Designing a minibinder for T cell receptor alpha variable 26-1

A loop proline, beside strands bearing several tyrosines, marks this site on the target, human T cell receptor alpha variable 26-1. All structures and outcomes here are computed, not measured in a laboratory.

Target sequence: KTTQPTSMDCAEGRAANLPCNHSTISGNEYVYWYRQIHSQGPQYIIHGLKNNETNEMASLIITEDRKSSTLILPHATLRDTAVYYCIVRV

Starting minibinder, 91 residues: GLEQVLEKDGRQLWYNPTEDGFELAYLVEDDSDKNFVFRFTKKDGEYTVQVWRLGEKGSVEELSDEEAEEVLKKVLEENPDIAEILKKLMQ

Co-folded model of the target and the binder:
Amino acid sequence: KTTQPTSMDCAEGRAANLPCNHSTISGNEYVYWYRQIHSQGPQYIIHGLKNNETNEMASLIITEDRKSSTLILPHATLRDTAVYYCIVRV
Amino acid sequence: GLEQVLEKDGRQLWYNPTEDGFELAYLVEDDSDKNFVFRFTKKDGEYTVQVWRLGEKGSVEELSDEEAEEVLKKVLEENPDIAEILKKLMQ
Repeated sequence: KTTQPTSMDCAEGRAANLPCNHSTISGNEYVYWYRQIHSQGPQYIIHGLKNNETNEMASLIITEDRKSSTLILPHATLRDTAVYYCIVRV
Repeated sequence: GLEQVLEKDGRQLWYNPTEDGFELAYLVEDDSDKNFVFRFTKKDGEYTVQVWRLGEKGSVEELSDEEAEEVLKKVLEENPDIAEILKKLMQ
């Protein structure tokens, strides 16, 4: 099953609304978000199945039909500059 | 950003260039223990590899050097086209 990670980097202190499209997601698959920051391995951010989720790092908004989602970084700074992964998995 | 370079038989490979090398994310449908990120870092003309397992509920585990080599070897054996891509990237 295929997920389209966002091509958008979160850079230079912009508020980040990072879209992800996953129109082929199955009922038992979650949307996961990770990021790669220089000098560190992958950092988990958040995941969800169908309900919106919020944690200390981010909010994840999932559409009712589950074909797309958005990662929201409410306090994005230059330190959040990274490559972000949108991954669909069980 | 990540670029999908393979999608086949429930397996995906994603590529991301980094400042000192590159990363490959290897994802396997229906096997949560086989989702890995490989980070290849070039220093003094040589690559080293780090591997993380992306586990359940967002866990991220860095593998020992021995495990990392075993995982990489198995992925390359199962995916000859990934092996060819990796060879070109490491030139």

Each trial alters the incumbent, the best design so far, which stays in place unless bettered. Substituted residues belong to the binder, and the residues they touch belong to the target.

Trial 1. Binder Gln12 grazes target Thr2 and Thr3, and Asn35, on another strand, grazes Arg89. Does Gln12Lys with Asn35Phe improve predicted binding, or is it a liability?

Prediction: Neither; it's neutral. Lys12 hydrogen-bonds to Thr2, and Phe35 rests against Tyr34, Ile87 and Arg89, yet the added contacts bring no evident benefit.

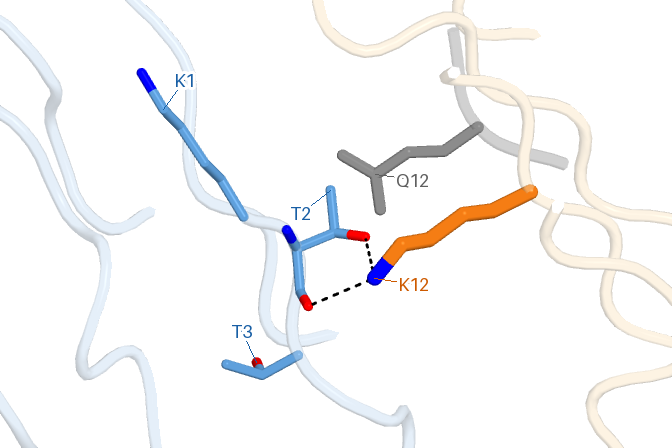
Gln12Lys near target Lys1, Thr2 and Thr3, with the old side chain gray, the new one orange and target residues blue. Here and below, any dashes link polar atoms that lie close in one sampled model; the text follows the consensus of the predictions, so the two can differ.

Trial 2. On the binder's strands, Asn16 touches Val83, while Leu54 lies against Tyr34 and Pro42 and bonds through its backbone to Arg89. Is Asn16Val with Leu54Tyr expected at least to match the incumbent?

Prediction: No, it falls short. Both positions keep their partners, and Tyr54 adds Ile87 and a hydrogen bond to Gln36. However, the binder shifts, perhaps to accommodate the ring, and its Leu2 and Leu27 lose Tyr85 and Ile87, respectively.

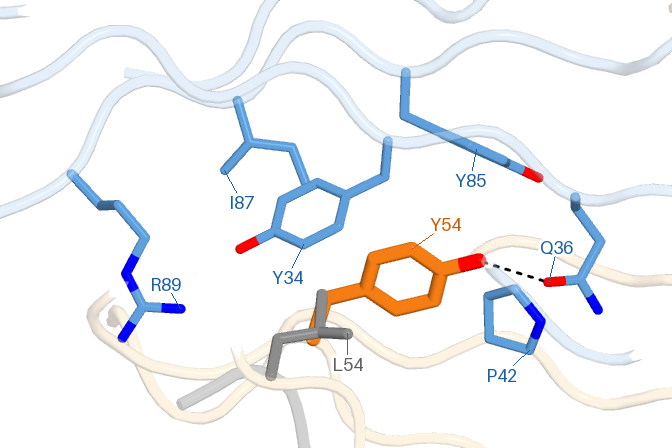
Leu54Tyr among target Tyr34, Gln36, Pro42, Ile87 and Arg89.

Trial 3. Binder Leu27 touches Ile87, and Asn35, on the next strand, hardly reaches Arg89. Say we introduce Leu27Phe and Asn35Phe: gain, loss, or no real change in modelled binding?

Prediction: Gain, and both substitutions enter the incumbent. Phe27 spans Thr3, Tyr85 and Ile87, while Phe35 also meets Ile87. Together the rings probably bury this hydrophobic patch more fully.

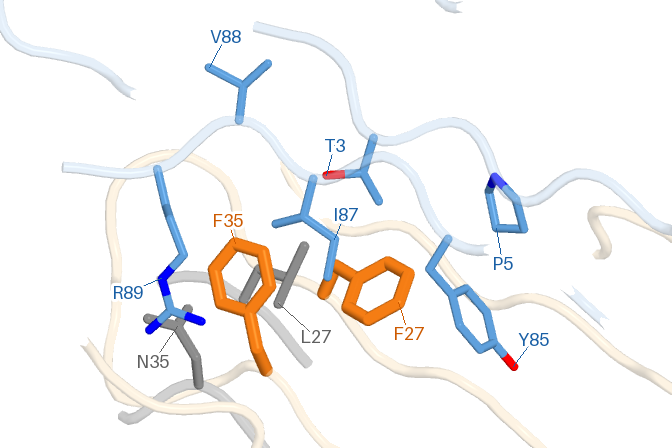
Leu27Phe and Asn35Phe with target Thr3, Tyr85, Ile87 and Arg89.

Trial 4. Phe27 covers that patch, and binder loop residue Glu29 hydrogen-bonds to the Lys1 backbone. Would Phe27Tyr with Glu29Tyr be worth keeping?

Prediction: Not especially; computed binding barely changes. Tyr27 keeps Ile87 but trades Thr3 and Tyr85 for a hydrogen bond to the Val88 backbone. Tyr29 bonds to target Lys1 and Glu29. New polar contacts may merely offset lost packing.

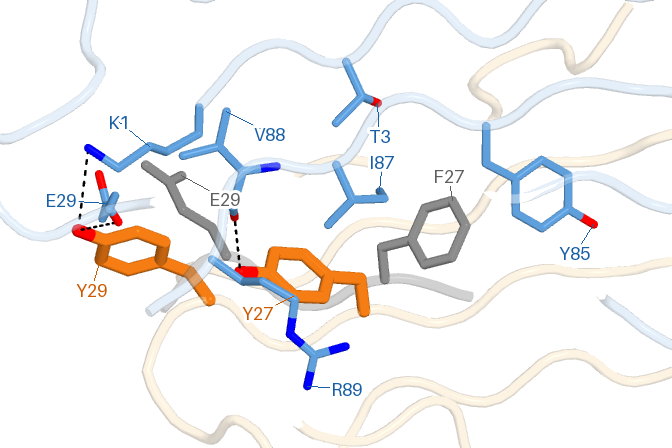
Phe27Tyr and Glu29Tyr with target Lys1, Glu29, Ile87 and Val88.

Trial 5. Strand residue Arg39 hydrogen-bonds to the Gln40 backbone, and loop residue Lys57 uses its own backbone to bond to Tyr32. Is the Arg39Tyr, Lys57Ile variant predicted to be tighter or looser than the incumbent?

Prediction: Looser. Ile57 preserves its bond, but Tyr39 only leans on Ser39, and binder Glu23 loses its hydrogen bond to Gln36. Losing polar links around this target loop plausibly explains the decline.

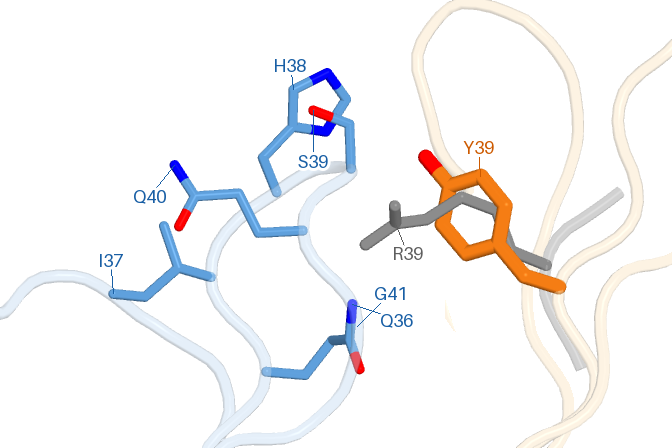
Arg39Tyr beside the target stretch from Gln36 to Gly41.

Trial 6. Near the binder's amino terminus, Leu2 contacts Pro5, Thr6 and Val83; Lys57 still bonds to Tyr32. Would Leu2Ala with Lys57Gly be a step backward?

Prediction: No, a slight step forward, and both are carried on. Ala2 only skims Ser7, Val83 and Tyr85, Gly57 keeps the backbone bond, and binder Trp14 gains Tyr85. Alanine may make room, or glycine may relax its loop.

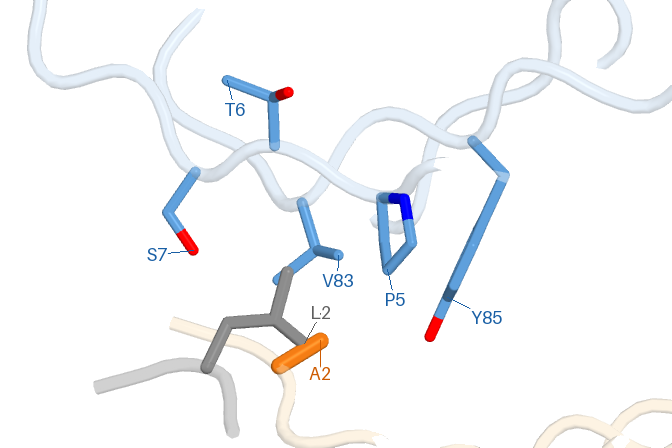
Leu2Ala near target Pro5, Thr6, Ser7, Val83 and Tyr85.

Trial 7. On separate strands, Gln12 touches Thr3 and Trp52 lies over Gly41 and Pro42. Does Gln12Thr with Trp52Lys improve predicted binding, or is it a liability?

Prediction: It's a large liability. Thr12 scarcely reaches Thr3, and binder Ala25 and Phe27 lose Tyr85. Lys52 still meets Gly41 and Pro42, but a flexible, charged chain probably covers them less well than a flat ring. Neither substitution is isolated.

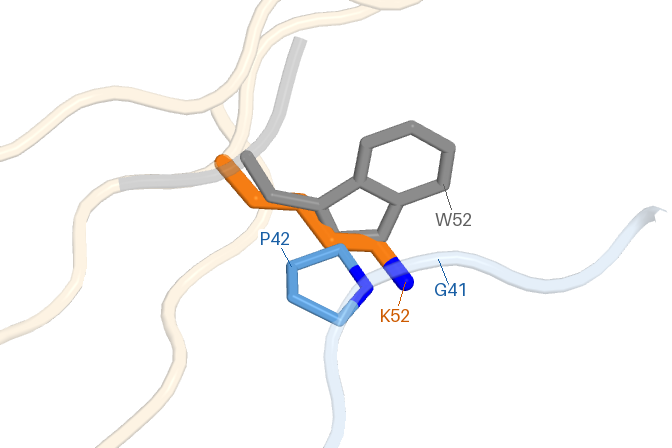
Trp52Lys with target Gly41 and Pro42.

Trial 8. Binder Glu29 rests against Lys1, and Trp52 against Gly41 and Pro42. With the incumbent as the bar, does Glu29Tyr with Trp52Leu clear it?

Prediction: No, it falls far short. No reliable bound arrangement emerges, so contacts cannot explain the result. Since Tyr29 is tolerated in trial 4, suspicion leans toward the missing ring at position 52.

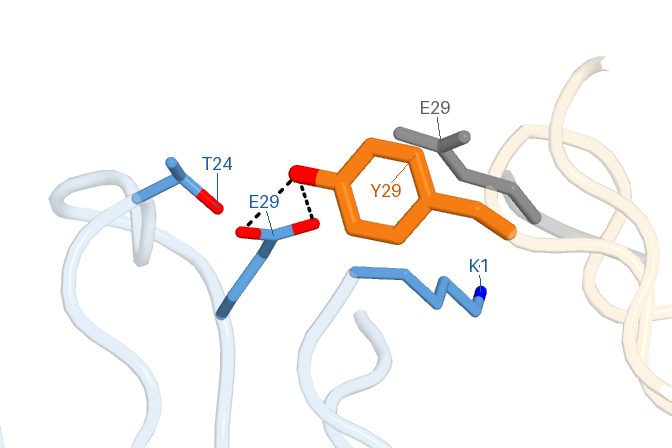
Binder Glu29Tyr with target Lys1, Thr24 and Glu29.

Trial 9. Strand residue Trp14 contacts Pro5 and Tyr85, while Trp52 covers Gly41 and Pro42. Say we introduce Trp14Glu and Trp52Tyr: gain, loss, or no real change in modelled binding?

Prediction: Loss. Both replacements keep those partners, although binder Phe35 loses Arg89. A carboxylate may be costly to strip of water against proline and tyrosine rings, or the smaller ring at 52 may contribute.

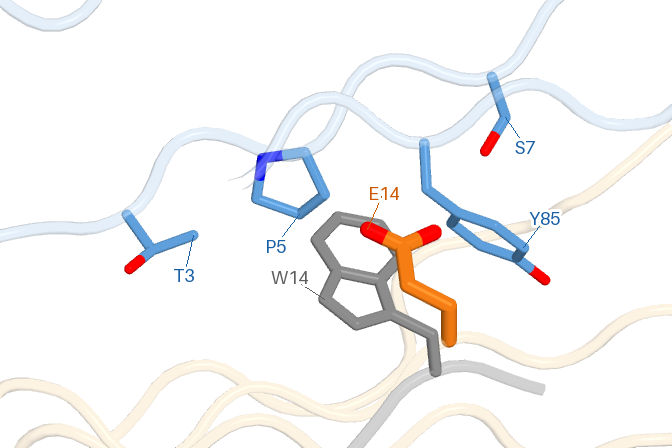
Trp14Glu near target Thr3, Pro5, Ser7 and Tyr85.

Trial 10. Trp14 sits on Pro5 and Tyr85, whereas loop residue Asn79 has no lasting target contact. Would Trp14Tyr with Asn79Phe be worth keeping?

Prediction: Not especially; expected binding hardly moves. Tyr14 retains both partners and hydrogen-bonds to the Thr3 backbone, while Phe79 finds no steady partner. Tyrosine seems an adequate stand-in for tryptophan here.

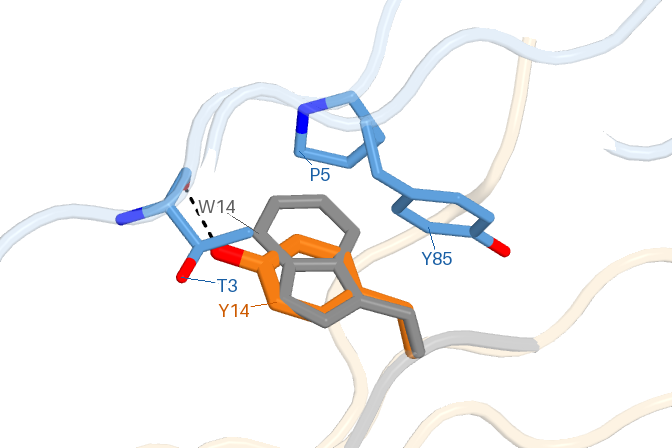
Trp14Tyr with target Thr3, Pro5 and Tyr85.

Trial 11. Gln12 touches Thr3, and Phe35 lies against Ile87 and Arg89. Is the Gln12His, Phe35Tyr variant predicted to be tighter or looser?

Prediction: Neither; it roughly matches the incumbent. His12 just brushes Thr2. Tyr35 keeps the ring's contacts and adds a hydrogen bond to the Val88 backbone, which may only replace a bond to water.

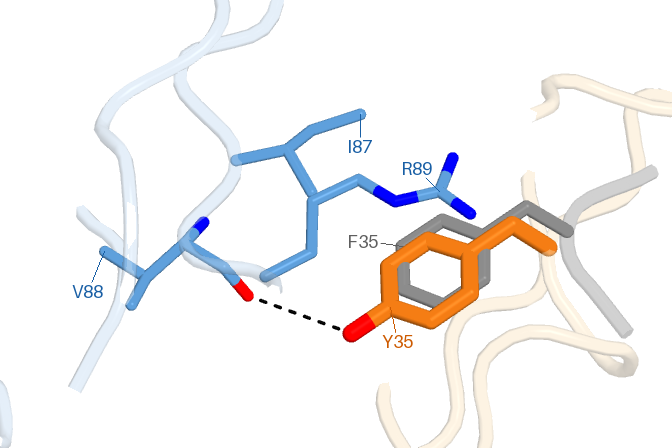
Phe35Tyr beside target Ile87, Val88 and Arg89.

Trial 12. Trp14 covers Pro5 and Tyr85, and Trp52 covers Gly41 and Pro42. Would Trp14Tyr with Trp52Tyr be a step backward?

Prediction: No, more like standing still. Both tyrosines preserve those contacts, and Tyr14 again bonds to Thr3. A smaller aromatic ring apparently suffices on each proline, making Glu14 the likelier cause of the loss in trial 9.

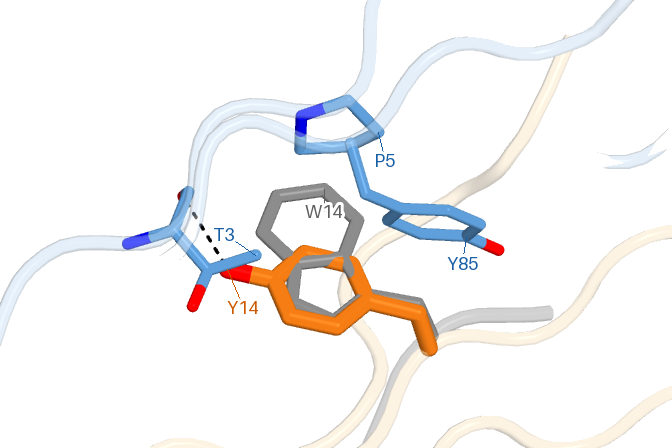
Trp14Tyr alongside target Thr3, Pro5 and Tyr85.

Trial 13. Ala2 skims Ser7, Val83 and Tyr85, and strand residue Glu23 hydrogen-bonds to Gln36. Does Ala2Leu with Glu23Asp improve predicted binding, or is it a liability?

Prediction: It's a liability. Asp23 keeps the bond, and Leu2 settles on Val83 and Tyr85, while binder Trp14 and Phe27 both lose Tyr85. Leucine may crowd out the rings, though aspartate could share the blame.

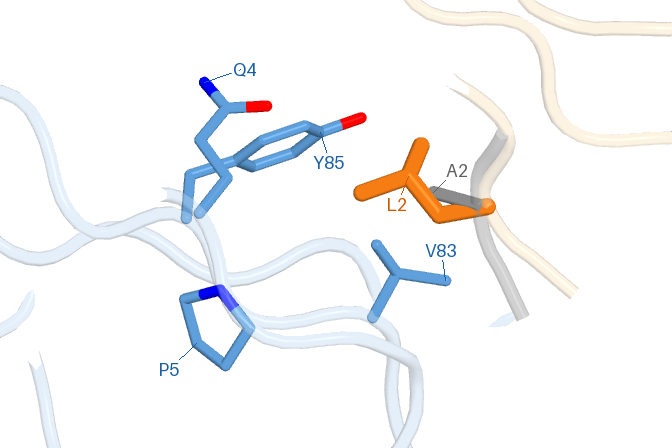
Ala2Leu near target Gln4, Pro5, Val83 and Tyr85.

Trial 14. Phe27 contacts Thr3, Tyr85 and Ile87; Phe35 contacts Ile87 and Arg89. Is Phe27Met with Phe35Met expected to be at least as good as the incumbent?

Prediction: Yes, it about matches it. The methionines retain all those partners except Tyr85, suggesting that long, pliable hydrophobic chains can serve in place of rings around Ile87.

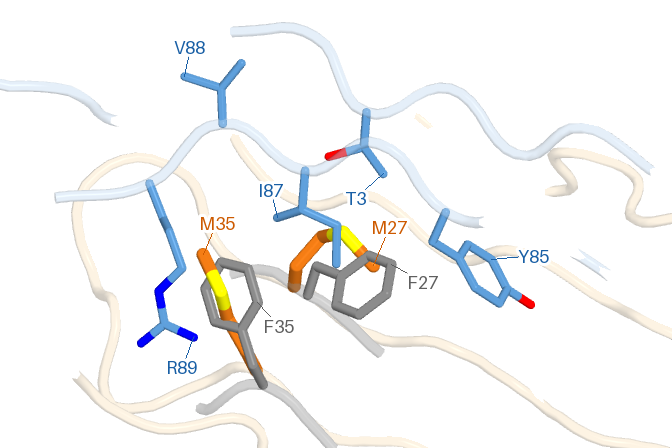
Phe27Met and Phe35Met with target Thr3, Tyr85, Ile87 and Arg89.

Trial 15. Glu23 bonds to Gln36, and strand residue Glu56 lightly brushes Tyr32 and Arg89. Say we introduce Glu23Asn and Glu56Pro: gain, loss, or no real change in modelled binding?

Prediction: Gain, and both join the incumbent. Asn23 nestles against Gln36 as well as bonding to it, while Pro56 remains peripheral. A neutral amide may suit the glutamine better, and proline may stiffen the backbone near Tyr32 and Arg89; their contributions cannot be separated.

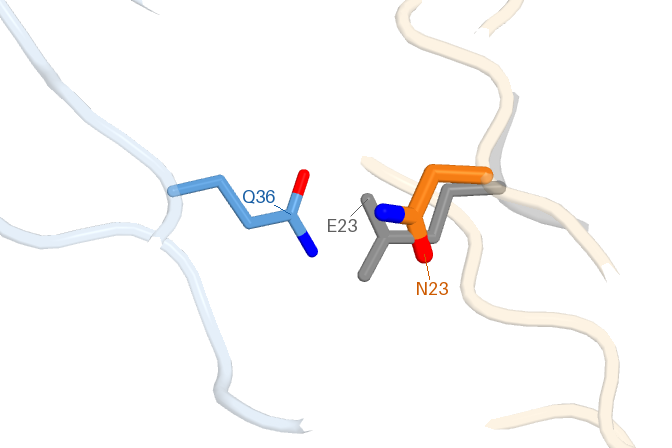
Glu23Asn beside target Gln36.

Trial 16. Terminal Gly1 has no steady partner, while strand residue Gly55 makes a backbone hydrogen bond to Arg89. Would Gly1Leu with Gly55Gln be worth keeping?

Prediction: No, computed binding declines. Leu1 touches Thr6 and bonds through its backbone to Ser7, but Gln55 loses the Arg89 bond, only grazing that residue and Tyr34. A side chain at 55 may prevent the backbone's close approach.

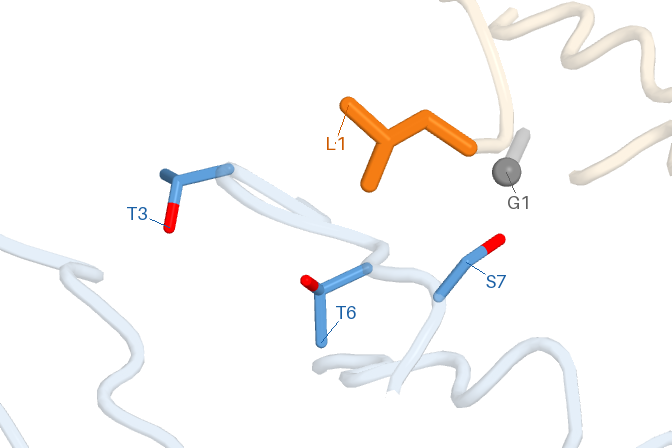
Gly1Leu near target Thr3, Thr6 and Ser7.

Trial 17. Asn23 bonds to Gln36, and Phe27 rests on Tyr85 and Ile87. Is the Asn23Trp, Phe27Leu variant predicted to be tighter or looser?

Prediction: Looser. Trp23 spreads over Gln36, Gln40 and Gly41 without the hydrogen bond, and Leu27 reaches only Ile87. The missing bond, the reduced hydrophobic cover or both may be responsible.

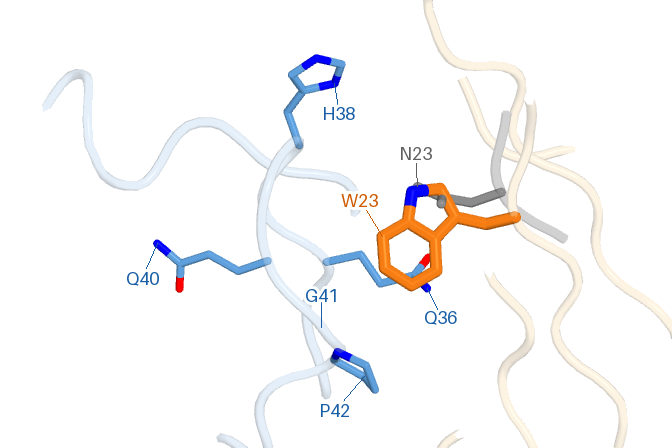
Asn23Trp among target Gln36, Gln40 and Gly41.

The overall best design, from trial 15, carries Leu2Ala, Glu23Asn, Leu27Phe, Asn35Phe, Glu56Pro and Lys57Gly. It is predicted to bind far better than the start, with a confidently modelled interface.

Final sequence: GAEQVLEKDGRQLWYNPTEDGFNLAYFVEDDSDKFFVFRFTKKDGEYTVQVWRLGPGGSVEELSDEEAEEVLKKVLEENPDIAEILKKLMQ

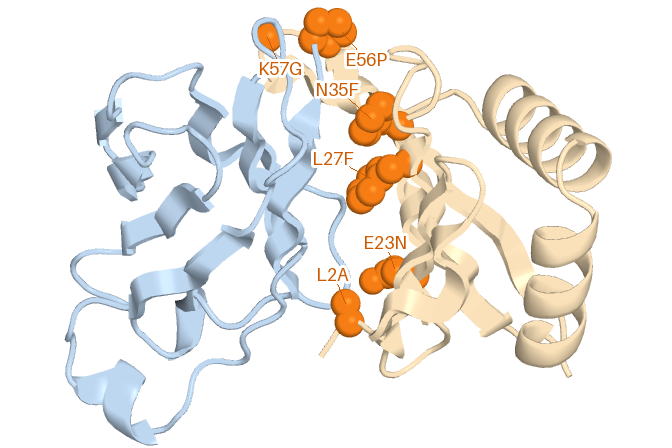
The final complex, with the target pale blue, the binder pale orange and side chains that differ from the start as orange spheres.

Although paired substitutions leave individual roles tentative, the predictions favor tryptophan or tyrosine at binder position 52, over target Gly41 and Pro42, and at 14, near Pro5. They favor phenylalanines or methionines at 27 and 35 around Ile87, and asparagine at 23 bonding to Gln36. Binder Leu54, Gly55 and Gly57, with Pro56 among them, supply backbone bonds to Arg89 and Tyr32, while arginine at 39 and a small residue at 2 appear worth retaining. The predictions argue against lysine or leucine at 52, glutamate at 14, and added bulk at 23, 54 or 55, even where a larger side chain reaches more of the target.